# Side-chain replacements in a minibinder for glycine cleavage system protein H

The target was bacterial glycine cleavage system protein H.

Target sequence: MVIIQDCDFPEHLHYDVENQIWYEPLADGTVRTGFTRWAANLMGDVLVFTPKRIGRDFERDKSFAVVEGGKWVGSARAAFEGAVIAHNERLEKKPELLNQDAYGEGWMLIVRPAHADWQAGLVTGPAIAPTFQAWFDTGSYKDRTA

Starting binder sequence: QRYRRVFFVDDDDDPDADPFARLFARIKAAPGLTAEDRFELLRALFDEGPDALASPRLRRRFGGDARAFLEYWRELERQ

In silico complex, binder last:
Amino acid sequence: MVIIQDCDFPEHLHYDVENQIWYEPLADGTVRTGFTRWAANLMGDVLVFTPKRIGRDFERDKSFAVVEGGKWVGSARAAFEGAVIAHNERLEKKPELLNQDAYGEGWMLIVRPAHADWQAGLVTGPAIAPTFQAWFDTGSYKDRTA
Amino acid sequence: QRYRRVFFVDDDDDPDADPFARLFARIKAAPGLTAEDRFELLRALFDEGPDALASPRLRRRFGGDARAFLEYWRELERQ
Repeated sequence: MVIIQDCDFPEHLHYDVENQIWYEPLADGTVRTGFTRWAANLMGDVLVFTPKRIGRDFERDKSFAVVEGGKWVGSARAAFEGAVIAHNERLEKKPELLNQDAYGEGWMLIVRPAHADWQAGLVTGPAIAPTFQAWFDTGSYKDRTA
Repeated sequence: QRYRRVFFVDDDDDPDADPFARLFARIKAAPGLTAEDRFELLRALFDEGPDALASPRLRRRFGGDARAFLEYWRELERQ
């Protein structure tokens, strides 16, 4: 268990540190996605979750979901290109699950990566702690997340 | 200001506020947009920037709304 800034970062997940998206490889080759707990806490209560439509392609570093609160709007940017396979339908009625259970019931999309090497550049396992700590220490997140 | 992923949009009309955040606030407050319409507008702004509002794609889909948002953005740029 990795805890940084009083937030856990489960070690089995793969992280896009800049965009604060976690990726969980599933047995069938698809990937489950969501925001880190840290990012969800920073954003505050989610009131509306709008994912890209099932069956549509998304490009690397482009939005595959948009989230909204009372006084903010945010983008979930994909770390790799792929296609949307499924949505967490519970977020339509209970978008606050993104905040309340970021790594569990608050997952966002299941996607299929376009390329086998989709994990390249993502951070997982022993690299999580030092990479996130360095990122927080630089303060660069202040320019990118508000 | 490139690659911001979250914009805190304020209800106050502060002329010193980030122009991009003000544009998002205007779109968020706009009446009559469906969830799909809001997604496409917001996604385009995050992915392509405010000049996307001038594109034929958004102009055909959103018509006068796209023009109004673009005019507001251009006013903000002049400040």

All structures and outcomes described here were predicted by computation, and none was measured in an experiment.

## 1. E36W

With E36W, the binder was predicted to grip the target far worse than the starting design, which served as the reference, meaning the best design so far. Glu36, in the binder's second helix, had formed a salt bridge with target Arg53. Tryptophan removed the charge and added bulk, but the candidate could not be placed reliably on the target, so the cause remained uncertain.

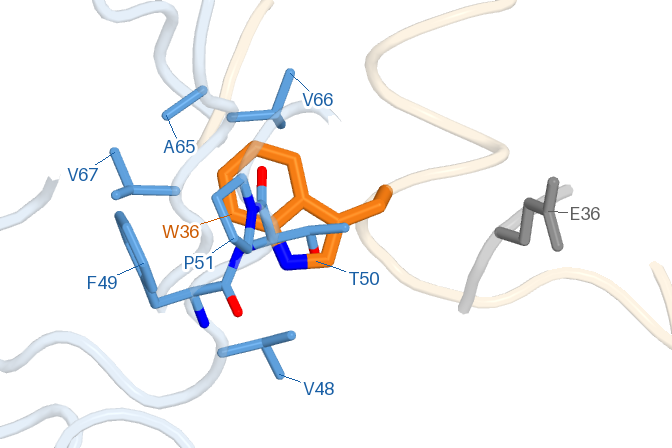
E36W laid onto the reference pose, with the old side chain in gray, the new one in orange and target residues, including Thr50, Pro51 and Val66, in blue. The close-ups each come from a single predicted structure, whose polar contacts are dashed; the discussion ignores those that don't recur across predictions.

## 2. L42Y

The L42Y variant's predicted grip was far tighter than before. Binder Leu42, in the second helix, had rested against target Val66, Glu68 and Val73, and tyrosine kept the same neighbors. Its larger ring probably covered the valines more fully, while its hydroxyl suited the polar edge at Glu68. This candidate became the reference.

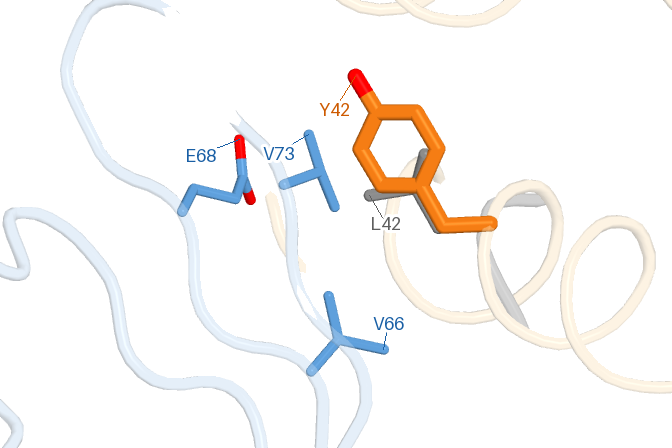
L42Y beside target Val66, Glu68 and Val73.

## 3. F24L

With the reference as the baseline, F24L left predicted affinity about level. Phe24, in the binder's first helix, had leaned on target Val73, whereas leucine made no consistent contact. Elsewhere, binder Arg2 picked up target Thr145. The ring apparently contributed little, but the replacement offered no advantage and was not kept.

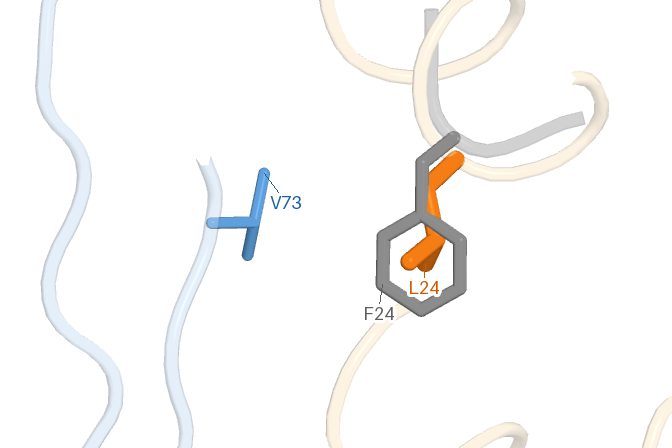
F24L with target Val73.

## 4. R43W

With R43W, the binder gripped far worse in the prediction. Binder Arg43 had touched target Ser63 and sat near the like charge of Lys52. Tryptophan removed that pairing and spread over target Pro51, Lys52 and Ser63 through Val66. However, the binder moved, its Arg38 lost a salt bridge with target Glu68, and its Phe39 left target Thr50 and Pro51. The new ring seemed to displace more valuable contacts.

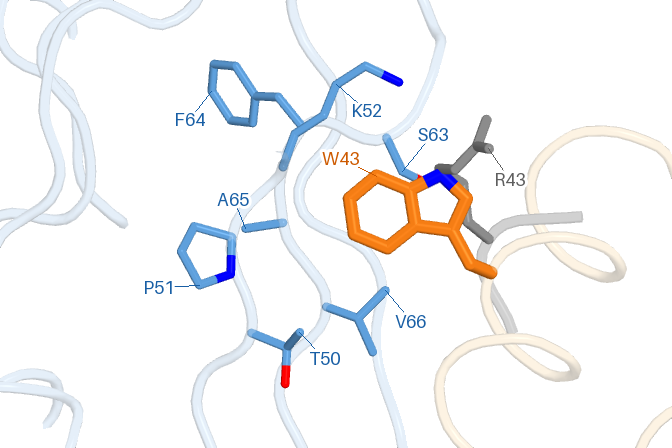
R43W among target Pro51, Lys52 and Ser63 through Val66.

## 5. D11A

The D11A variant's modelled grip was tighter than before. Asp11, in a binder loop, had no lasting partner, while alanine lay against target Trp72 and formed a backbone-to-backbone hydrogen bond with target Lys71.

The binder's N-terminal segment also slid along the target's strand. The backbone of binder Phe7 now paired with target Ser75 instead of Val73, and its ring reached target Gln20 and Ala39. A small, uncharged residue was probably easier to seat beside Trp72, favoring this new register. The candidate, carrying both L42Y and D11A, became the reference.

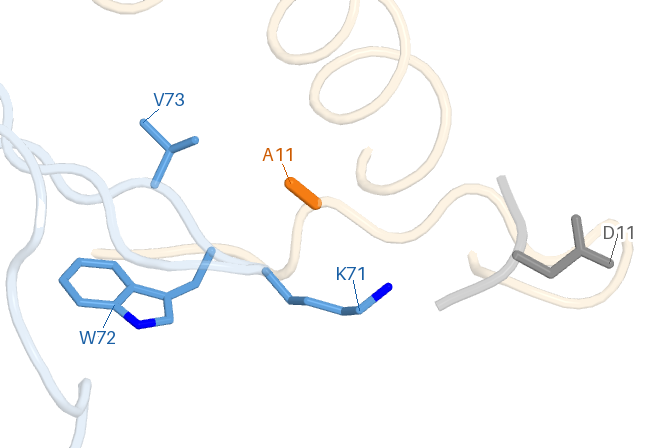
D11A with target Lys71, Trp72 and Val73, the old binder laid onto the new pose.

## 6. F8W

Relative to the new reference, F8W sharply lowered predicted affinity. Phe8, on the binder's strand, had nestled among target Leu42, Met43, Trp72 and Arg144. Tryptophan reached only target Lys71 and Trp72, and the binder shifted, breaking the hydrogen bond from its Val6 backbone to target Arg77. The larger ring probably did not fit the space.

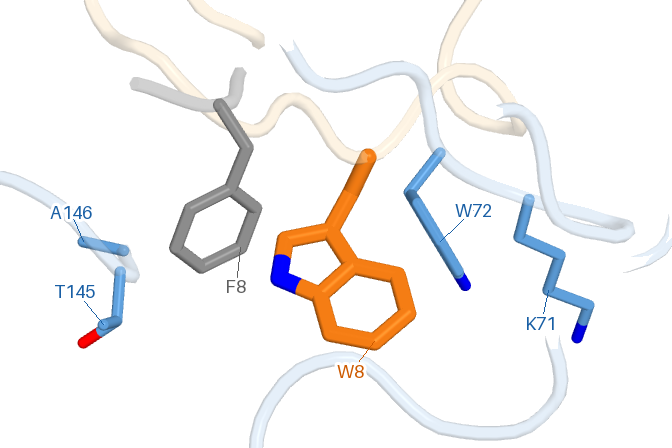
F8W near target Lys71 and Trp72, the old binder laid onto the new pose.

## 7. R38N

With R38N, the binder was expected to hold the target far less well. Arg38, in the binder's second helix, had made a salt bridge with target Glu68. A shorter, neutral asparagine could not supply that bridge, a plausible reason for the drop, although no dependable structure of the complex emerged.

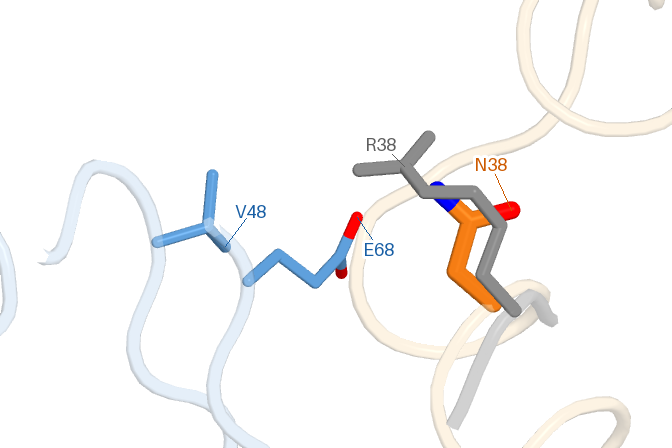
R38N with target Val48 and Glu68.

## 8. R2Q

The R2Q variant's computed grip was much looser than before. Binder Arg2 had no stable contact in the reference, and glutamine only grazed target Arg77. Even so, the binder moved, and its Phe7 came away from target Gln20 and Ala39. The contacts at position 2 did not explain so large an effect.

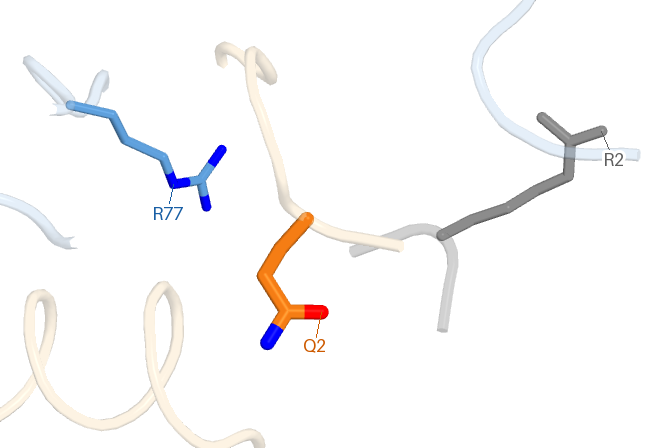
R2Q near target Arg77, the old binder laid onto the new pose.

## 9. E36D

Against the reference, E36D kept predicted affinity near baseline. Aspartate preserved the salt bridge with target Arg53 despite being one carbon shorter, and binder Val6 gained a contact with target Arg144. Alongside E36W, this suggested that an acid of either length suited the position. The reference kept Glu36.

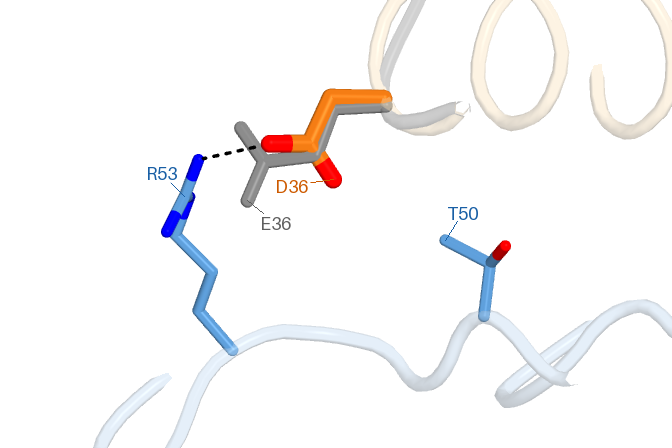
E36D with target Thr50 and Arg53.

## 10. F8E

With F8E, the modelled binder gripped far worse. Glutamate traded the ring's contacts with target Leu42, Met43, Trp72 and Arg144 for a salt bridge with Arg77. The binder changed position, and its Phe7 lost the backbone pairing with target Ser75. A new charge pair apparently could not make up for vacating a largely hydrophobic patch.

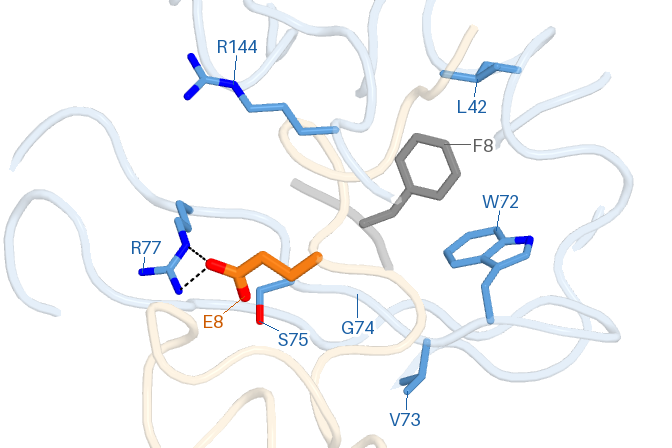
F8E among target Leu42, Trp72, Ser75, Arg77 and Arg144.

## 11. F24I

The F24I variant's predicted grip was about as tight as before. Isoleucine maintained the contact with target Val73, while binder Ala11 moved its packing from target Trp72 to Lys71. As with leucine, a nonaromatic hydrophobic residue seemed sufficient here. The reference stayed unchanged.

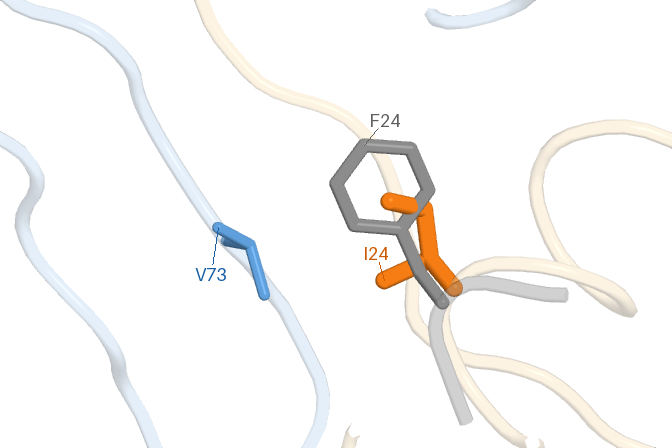
F24I beside target Val73.

## 12. F39Q

Compared with the reference, F39Q greatly reduced computed affinity. Phe39, in the binder's second helix, had covered target Thr50, Pro51, Lys52, Ala65 and Val66. Glutamine instead touched target Val48 and Thr50, hydrogen bonding to Thr50 and the Phe49 backbone. The binder settled differently, and its Ala11 lost target Lys71 and Trp72. Those polar bonds were probably a poor substitute for broad aromatic packing.

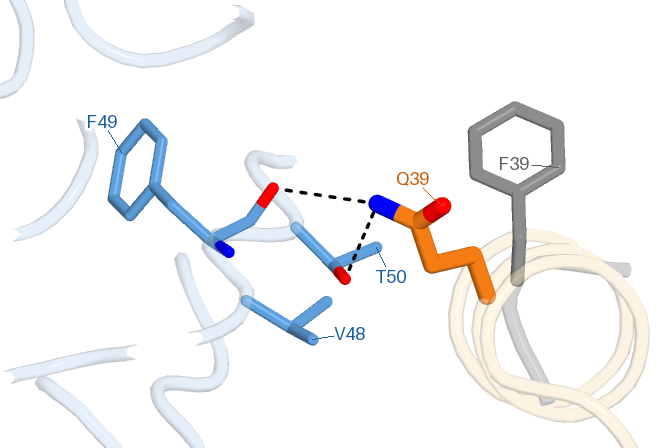
F39Q with target Val48, Phe49 and Thr50, the old binder laid onto the new pose.

## 13. D18M

With D18M, the binder was predicted to grip worse. Asp18, in a binder loop, had touched target Thr145, whereas methionine lay against Arg144. Despite some gains elsewhere, salt bridges disappeared between binder Asp10 and target Arg144, and between binder Asp47 and target Arg77. Methionine may have disturbed the fit around the target's C-terminal tail, but no single loss could be blamed.

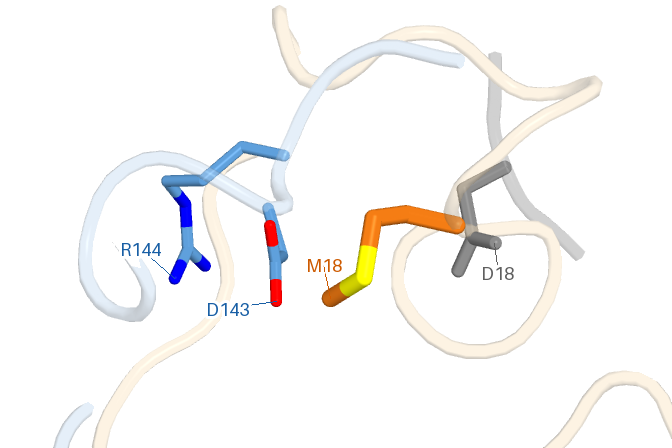
D18M near target Asp143 and Arg144, the old binder laid onto the new pose.

## 14. R4K

The R4K variant's expected grip was essentially no tighter or looser. Binder Arg4 had no persistent contact, while lysine kept the positive charge and reached target Asp143 and Ala146. These extra contacts with the tail apparently added little, and the replacement was not carried forward.

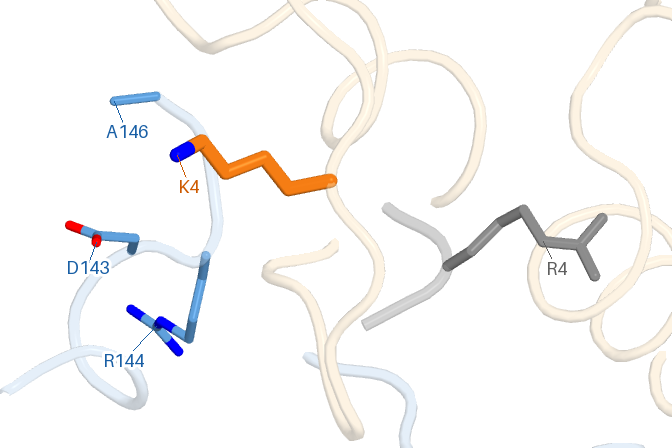
R4K with target Asp143, Arg144 and Ala146, the old binder laid onto the new pose.

## 15. F7I

With the reference as the baseline, F7I lowered predicted affinity steeply. Binder Phe7 had fitted against target Gln20, Trp38, Ala39 and Met43. Isoleucine retained the backbone bond with target Ser75 but packed only against Asn19 and Gln20. The shorter, branched side chain seemed unable to reach the target's helix.

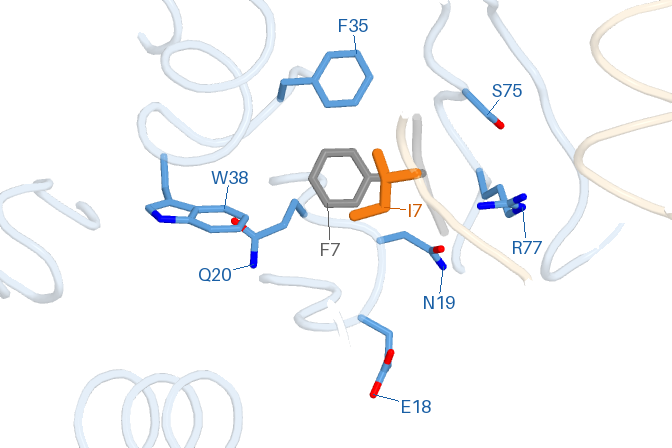
F7I among target Asn19, Gln20, Trp38 and Ser75.

## 16. D10S

With D10S, the binder was computed to grip about the same. Asp10, on the binder's strand, had formed a salt bridge with target Arg144, while serine made a backbone-to-backbone hydrogen bond with target Ala146. Binder Arg5 and Val6 picked up target Arg144 as binder Phe8 let go of it, so gains and losses may have balanced. Asp10 was retained.

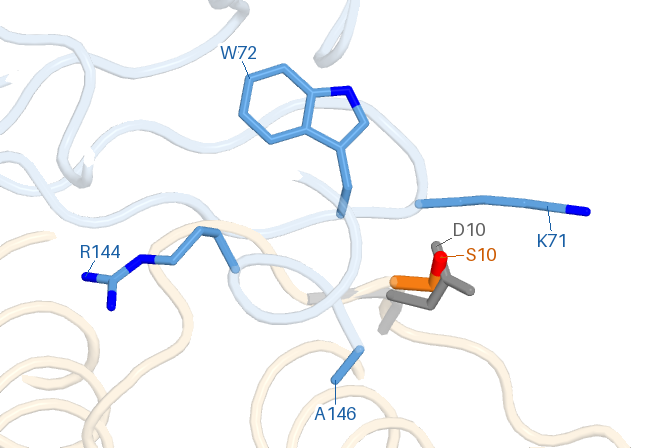
D10S with target Lys71, Trp72, Arg144 and Ala146.

## 17. K28M

The K28M variant's modelled grip was far looser than before. Lys28, in the binder's first helix, had formed a salt bridge with target Glu68, hydrogen bonded to the Gly69 backbone and touched Gly70. Methionine held none of these, and the binder shifted. Since the two side chains have similar reach, the charged amino group was probably what mattered.

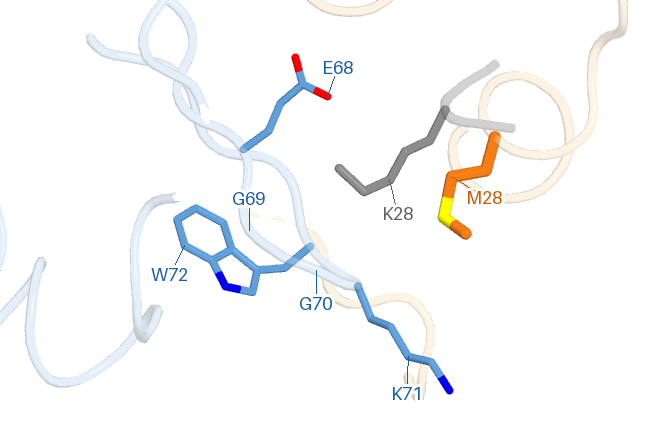
K28M near target Glu68, Gly69 and Gly70.

## 18. Y3W

Set against the reference, Y3W cut predicted affinity by a wide margin. Binder Tyr3 had rested on target Ala146, but tryptophan found no regular partner. Binder Phe7 returned to its earlier backbone pairing with target Val73 and left Gln20 and Ala39. The bulkier ring may have undone the register that came with D11A.

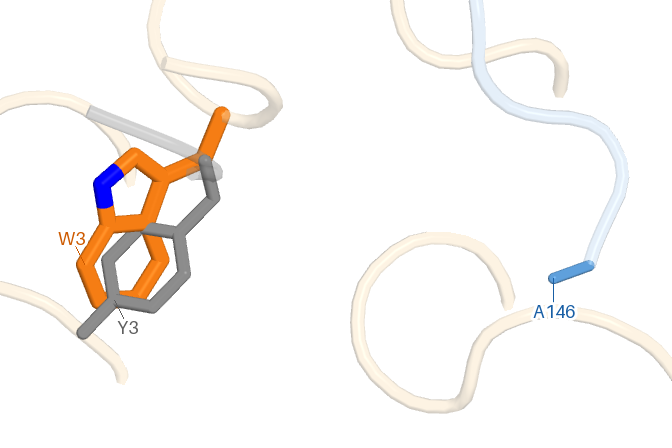
Y3W with target Ala146.

## The best design and what the predictions favor

The best design overall was candidate 5, which combined L42Y and D11A. It had a confidently modelled interface and was predicted to bind far better than the start.

Final binder sequence: QRYRRVFFVDADDDPDADPFARLFARIKAAPGLTAEDRFELYRALFDEGPDALASPRLRRRFGGDARAFLEYWRELERQ

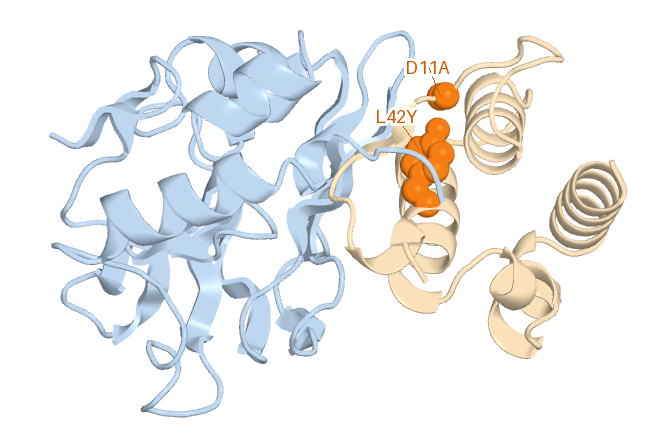
The whole final complex, with the target in pale blue, the binder in pale orange and the replaced side chains, Tyr42 and Ala11, as orange spheres.

The predictions favored aromatic rings of the right size: binder Phe7 and Phe8 against the target's helix around Met43, and binder Phe39 across target Pro51, Ala65 and Val66. At binder position 42 they preferred tyrosine, which in the final design covered target Val66 and Val73 and hydrogen bonded to Glu68. At position 11 they preferred a small, neutral alanine, with the binder's backbone paired along target Lys71, Val73 and Ser75.

They also favored complementary charges, with binder Lys28 and Arg38 facing target Glu68 and an acid at binder position 36 facing target Arg53. Binder Phe46 and Asp47 both engaged target Arg77 but were never varied. Binder positions 4, 10 and 24 tolerated the replacements tried.

The predictions argued against swapping the central phenylalanines for polar or smaller residues, neutralizing the partners of target Glu68 and Arg53, and placing tryptophan at binder positions 3, 8, 36 or 43. Even peripheral Arg2 and Asp18 on the binder were better kept. Above all, they discouraged gaining new contacts at the cost of the existing aromatic packing and backbone pairing.